# Editing a nanobody against a DUF4286 family protein

Target, a DUF4286 family protein from Ignavibacteriota: MIRYNVSVSVPQDLVGEWESWMREKHIADVVATGKFISAQLWRVLEPESADSVQFSVEYTAENLAEYEEYRAKYAPALQADHTTIFGTRVTASRRVLSEIQQW

Starting nanobody (both chains are numbered sequentially): QVQLQESGGGLVQAGGSLRLSCAASGTIDSNWILGWYRQAPGKERELVAGILSERLTNYADSVKSRFTISRDNAKNTVYLQMNSLKPEDTAVYYCAARNLGRGFKPYWGQGTQVTVSS

The two are predicted to dock like this:
């Protein structure tokens, strides 16, 4: 299993609208590519930030080839959707993880 | 499928104003992200302003407070009000649209030239 993690920092005044758009539109569009078998949206409780709220968006791909096809074919348009609406006020960083073991 | 047509470009003196319009050939509604991009000679195309709703707008830092994006869904039109124009705003301006949940390709207009003289 491959985990695609998007860590997002959202200014307080945008949290409500960002969260609603993610829940109602954007995450569904990412899943609709067929490259991920599941998605989860998490609010980060620790550490806290004074000016922003941190979120973790976790997508699960069956294997690395599915993630690589997502990155090549779909990610540019879907990331542009987010940037067009939120610009640089909402920042994101990304990791791709391979599962070693589950307990 | 939607076609986009920009209008309102032209030559203007520094400090002046222009209003760009972009008419869509079909219905645009709340599922549409709309934006204005520009490309100056020798530079990459850059996002100028984006809009999903009246409450969700975004502007490039270089145009913030001077430019205003708006949309009129009843007229299938997006606007860019450009005030306090500077020579560095000279570029071809493109309208762009994205229908959320309906494929992954953006729609682009043909572009309109804006030239700001000193």

All structures and binding effects here are computational predictions, and none comes from an experiment.

## Step 1

Problem. The starting nanobody is the first template, the best design so far. In its CDR2, G50 grazes target T84, L52 rests on target I85, and L56 lies against target E17, I85 and F86. In CDR3, R98 forms a salt bridge with target D81. What does G50L+L52V+L56I+R98H do?

Solution. Predicted affinity is much lower, so the template stays. The variant cannot be placed reliably on the target. Losing arginine's charge or crowding position 50 could be responsible, but the edits cannot be separated.

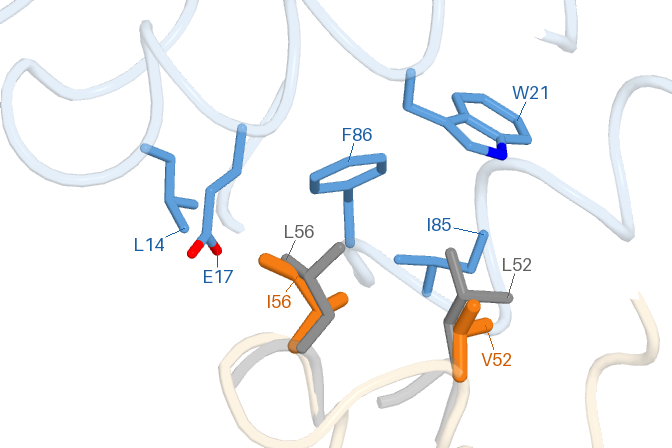
L56I and L52V, laid onto the template's pose near target L14, E17, W21, I85 and F86, with old side chains gray, new ones orange and target residues blue. Each close-up shows one of several predicted models, with close polar atoms joined by dashes; the text counts only contacts that most of the models share.

## Step 2

Problem. Binder R98 both presses against target D81 and pairs with its charge. What follows from R98Y alone?

Solution. This edit gives much lower predicted affinity and is dropped. No dependable binding pose emerges. Tyrosine is large but uncharged, which suggests that the acidic D81 favors a positive partner here.

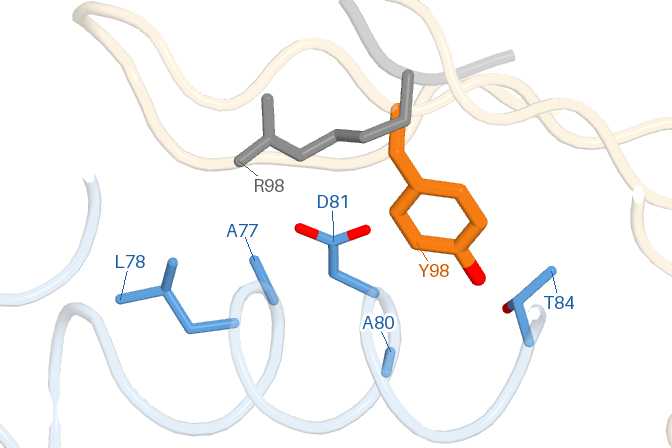
R98Y beside target A77, L78, A80, D81 and T84.

## Step 3

Problem. Binder L34 in CDR1 and G50 in CDR2 brush target T84. In CDR3, G101 just reaches target D29, while F104 sits against target T33, Y74 and L78. How does L34Y+G50A+G101K+F104D fare?

Solution. The template is kept, because predicted affinity is far lower. The variant's placement is uncertain. Putting a charged aspartate against a largely nonpolar patch is a plausible cause, although any of the other edits may contribute.

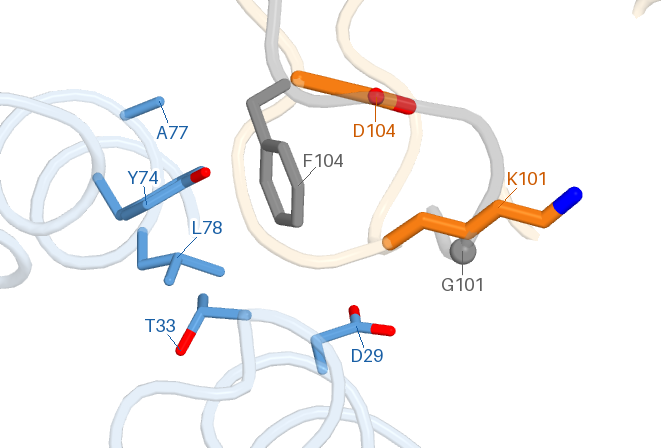
F104D and G101K, laid onto the template's pose near target D29, T33, Y74, A77 and L78.

## Step 4

Problem. R55, in the binder's CDR2, makes a salt bridge with target E17. What is the effect of R55N?

Solution. Predicted affinity falls much lower, and arginine stays. N55 finds no lasting partner, and the backbone hydrogen bond from binder T57 to target R89 also disappears. Asparagine is short and neutral, so the missing charge pair is the likely cost.

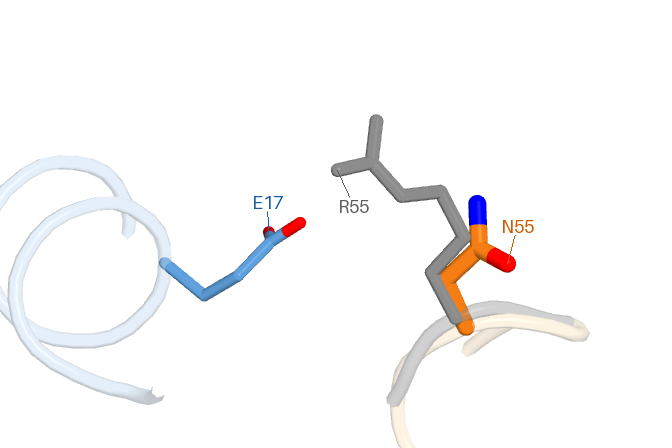
R55N with target E17.

## Step 5

Problem. P106, in the binder's CDR3, has no consistent contact with the target. What happens with P106W?

Solution. Predicted affinity is higher, and this variant becomes the template. W106 lies against target A77, A80 and T84, and hydrogen bonds to D81 and the A77 backbone. Elsewhere, binder L47 reaches target T83, binder F104 reaches target A32, and binder R98 adds a salt bridge to target D29. The broad indole ring probably helps by covering unused helix surface while offering a hydrogen bond donor.

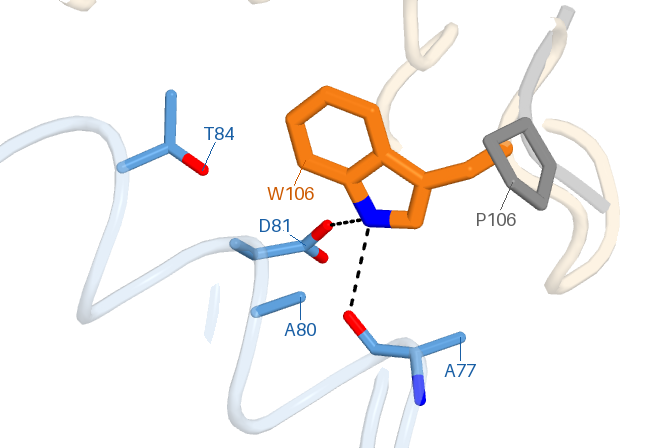
P106W among target A77, A80, D81 and T84.

## Step 6

Problem. G35, in the binder's CDR1, makes only glancing contact with target T84. How does G35L compare with the template?

Solution. Its predicted affinity is far lower, so glycine is retained. The model yields no trustworthy pose. Binder I33, Y37, L47 and W106 already surround target T84, and there may be no room for leucine.

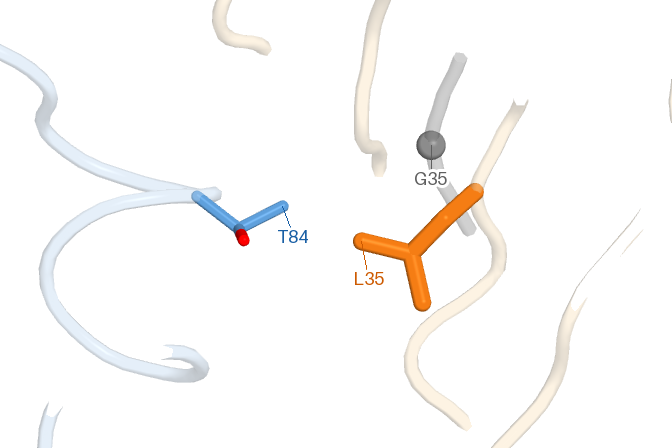
G35L next to target T84.

## Step 7

Problem. Binder K105, in CDR3, has no regular partner on the target. What does the charge reversal K105E do?

Solution. Predicted affinity is about the same, and the template stands. E105 likewise makes no lasting contact, which probably explains why its charge matters little. The backbone hydrogen bond between binder T57 and target R89 is lost without evident cost, supporting the salt bridge explanation in step 4.

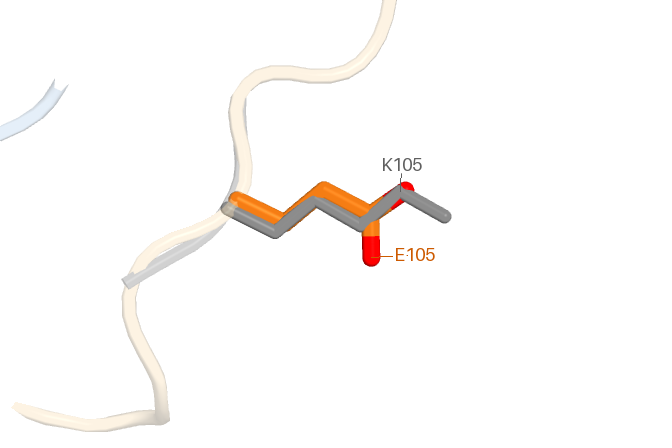
K105E, with no target residue close enough to draw.

## Step 8

Problem. Binder L56, in CDR2, nestles against target E17, I85 and F86. What comes of L56F?

Solution. The result is much lower predicted affinity, and leucine remains. F56 touches the same residues, and binder Y59 gains a backbone hydrogen bond to target T88. However, binder L47 loses target T83, binder T57 loses target R89, and binder R98 loses its salt bridge to target D29. The rigid ring may shift the whole nanobody, disturbing distant contacts.

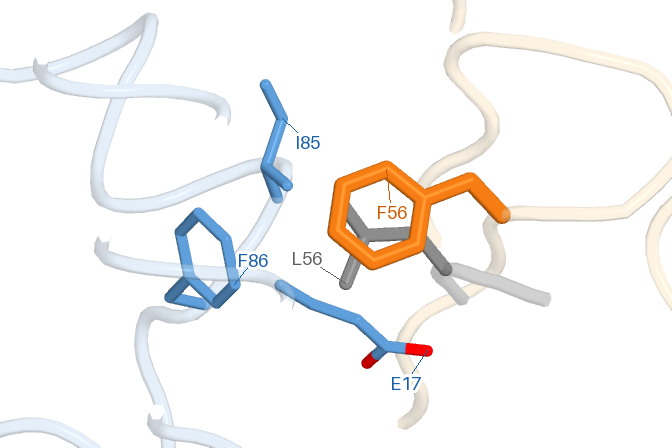
L56F against target E17, I85 and F86.

## Step 9

Problem. L100, in the binder's CDR3, leans on target K25 and D81. Does L100I change anything?

Solution. Predicted affinity is essentially unchanged, so the edit is not adopted. I100 keeps target K25 but leaves D81. That contact seems dispensable, perhaps because binder I33, R98 and W106 still engage D81.

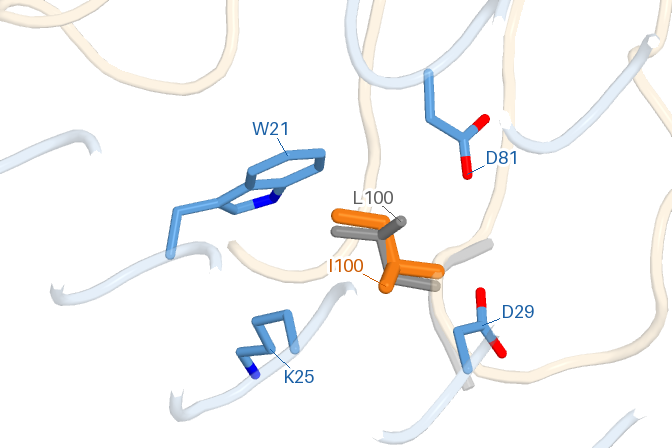
L100I near target W21, K25, D29 and D81.

## Step 10

Problem. Binder I33, in CDR1, covers target D81, T84 and I85, and binder G50 skims T84. In CDR3, R98 pairs with target D29 and D81, while L100 touches target K25 and D81. What does I33W+G50R+R98H+L100Y produce?

Solution. Predicted affinity ends up far lower, and none of the edits is kept. No convincing pose is found. Larger side chains may crowd the interface, and mostly neutral histidine is probably a poor substitute for arginine, but no single edit can be blamed.

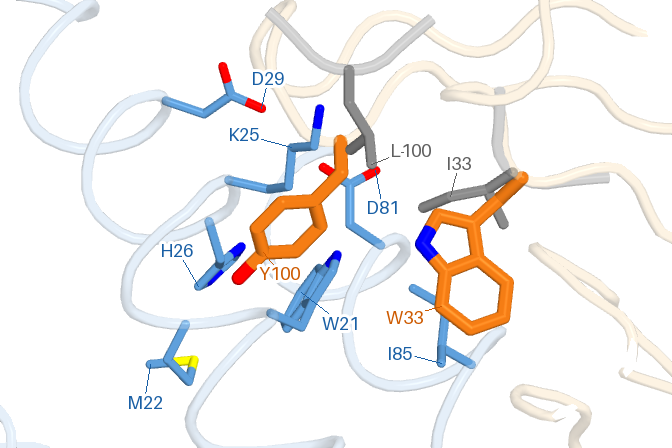
L100Y and I33W, laid onto the template's pose near target W21, M22, K25, H26, D29, D81 and I85.

## Step 11

Problem. The template's L56 contacts target E17, I85 and F86. How does L56M perform?

Solution. Methionine leaves predicted affinity roughly level, and the template is unchanged. M56 preserves those contacts and extends to target W21, with no clear benefit. Its flexible chain can presumably adapt where phenylalanine's ring could not.

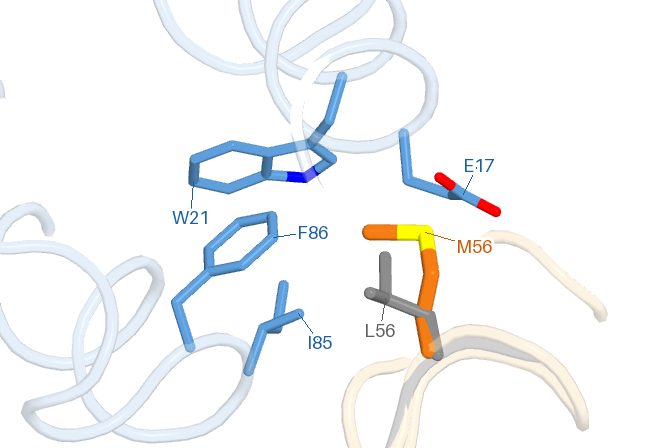
L56M with target E17, W21, I85 and F86.

## Step 12

Problem. L56V shortens the same binder side chain facing target E17, I85 and F86. What is the outcome?

Solution. There is little change in predicted affinity, so L56 stays. V56 keeps the same partners. Binder N58 and Y59 gain hydrogen bonds to target T88, possibly offsetting the lost contacts of binder L47 with target T83 and binder T57 with target R89. Position 56 appears to accept nonaromatic hydrophobic side chains of several sizes.

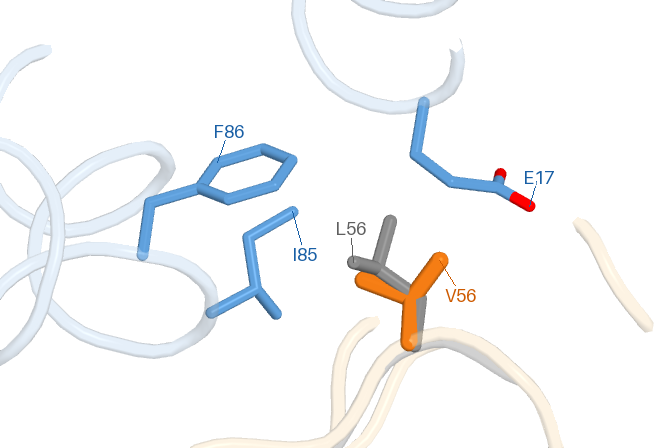
L56V beside target E17, I85 and F86.

## Step 13

Problem. Binder L34 lightly touches target T84, and binder T57, in CDR2, makes a backbone hydrogen bond to target R89. Binder L100 meets target K25 and D81, while binder K105 has no stable contact. What does L34F+T57V+L100I+K105E do?

Solution. Together the edits give higher predicted affinity, and all enter the template. F34 only grazes target T84, and V57 brushes target I85 without the bond to R89. I100 rests on target K25, and E105 stays free. These contacts do not explain the gain. L100I and K105E were each neutral alone, which points to L34F, T57V or a combined effect.

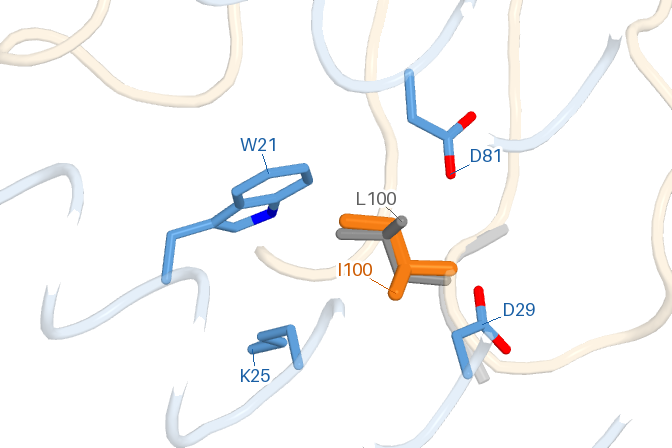
L100I among target W21, K25, D29 and D81.

## Step 14

Problem. In the binder's CDR2, G50 skirts target T84, while N58 hydrogen bonds to the T84 backbone and lies against target I85 and F86. In CDR3, I100 touches target K25, and G101 makes a backbone hydrogen bond to target D29. How does G50E+N58G+I100V+G101I fare?

Solution. Predicted affinity is much lower, and the template holds. The variant has no reliable placement. Removing the N58 side chain and adding bulk at the glycines could each hurt. Every variant replacing G50 has fared badly, though always alongside other edits.

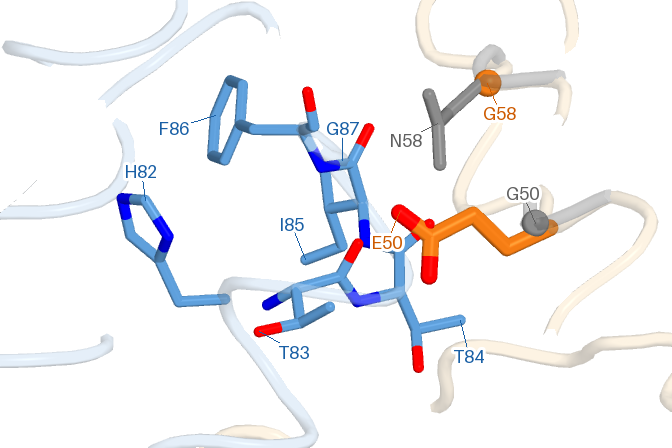
N58G and G50E, laid onto the template's pose near target H82, T83, T84, I85, F86 and G87.

## Step 15

Problem. Binder L52, in CDR2, rests against target I85. What is the effect of L52F?

Solution. With phenylalanine, predicted affinity is higher, and the edit joins the template. F52 keeps target I85 and adds W21 and K25. Binder I100 also gains target W21, and binder F104 gains target D29. The ring probably spans the gap between helices, meeting tryptophan and the nonpolar stem of lysine.

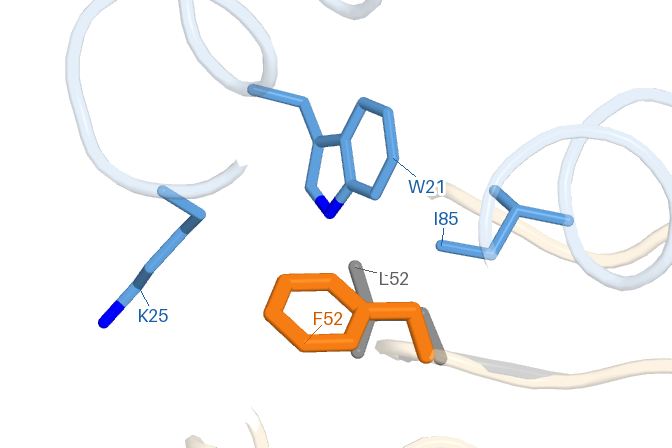
L52F with target W21, K25 and I85.

## Step 16

Problem. N31, in the binder's CDR1, hydrogen bonds to target K25. What follows from N31Y?

Solution. Predicted affinity is lower, so asparagine is kept. Y31 lies against target K25 but loses the hydrogen bond. A compact polar partner seems to suit the lysine better from this position.

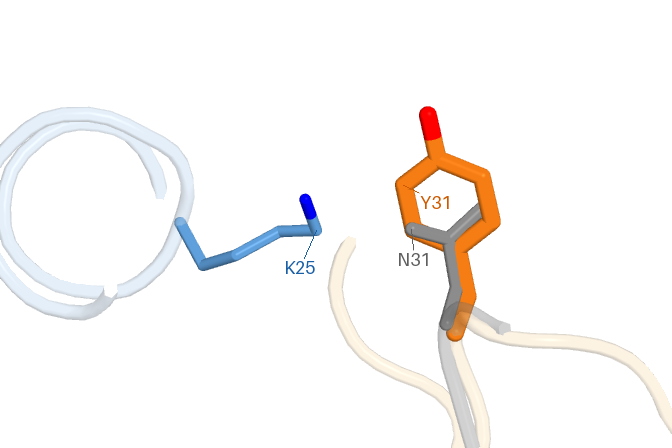
N31Y next to target K25.

## The resulting design

The best design is the template from step 15, carrying L34F+L52F+T57V+L100I+K105E+P106W. Its predicted affinity is much higher than the starting nanobody's, and its interface is modelled with confidence.

Final sequence: QVQLQESGGGLVQAGGSLRLSCAASGTIDSNWIFGWYRQAPGKERELVAGIFSERLVNYADSVKSRFTISRDNAKNTVYLQMNSLKPEDTAVYYCAARNIGRGFEWYWGQGTQVTVSS

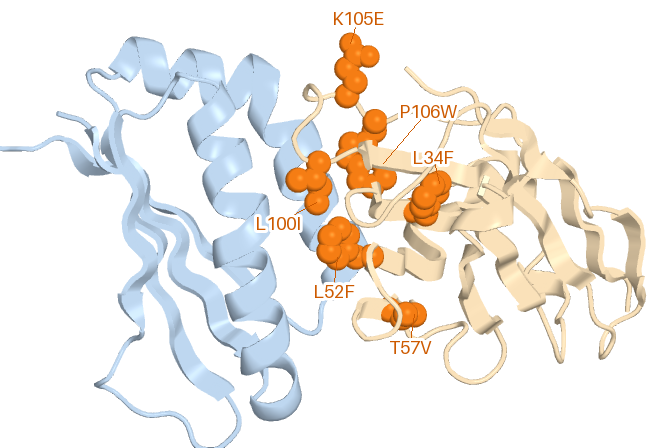
The final complex, with the target pale blue, the binder pale orange and side chains that differ from the start as orange spheres.

## What this target wants

The predictions favor a binder that covers the target's helices with hydrophobic side chains and meets their acidic residues with arginines. Binder R55 pairs with target E17, and binder R98 with target D29 and D81. Aromatic rings are favored where they reach more surface, as binder F52 does at target W21 and K25, and binder W106 does around target A77 and A80.

Binder I33, L47, I100 and F104 supply further nonpolar contact in the model, while Y37, N58 and the G101 backbone supply hydrogen bonds. Of these positions, only 100 is tested alone, and leucine and isoleucine serve about equally. The predictions also favor a small hydrogen bonding residue at binder position 31 and leucine, methionine or valine at 56.

They disfavor neutral replacements for either arginine, phenylalanine at binder position 56, tyrosine at 31 and bulk at G35. Keeping binder G50 and F104 also looks prudent, although that evidence comes only from combined edits.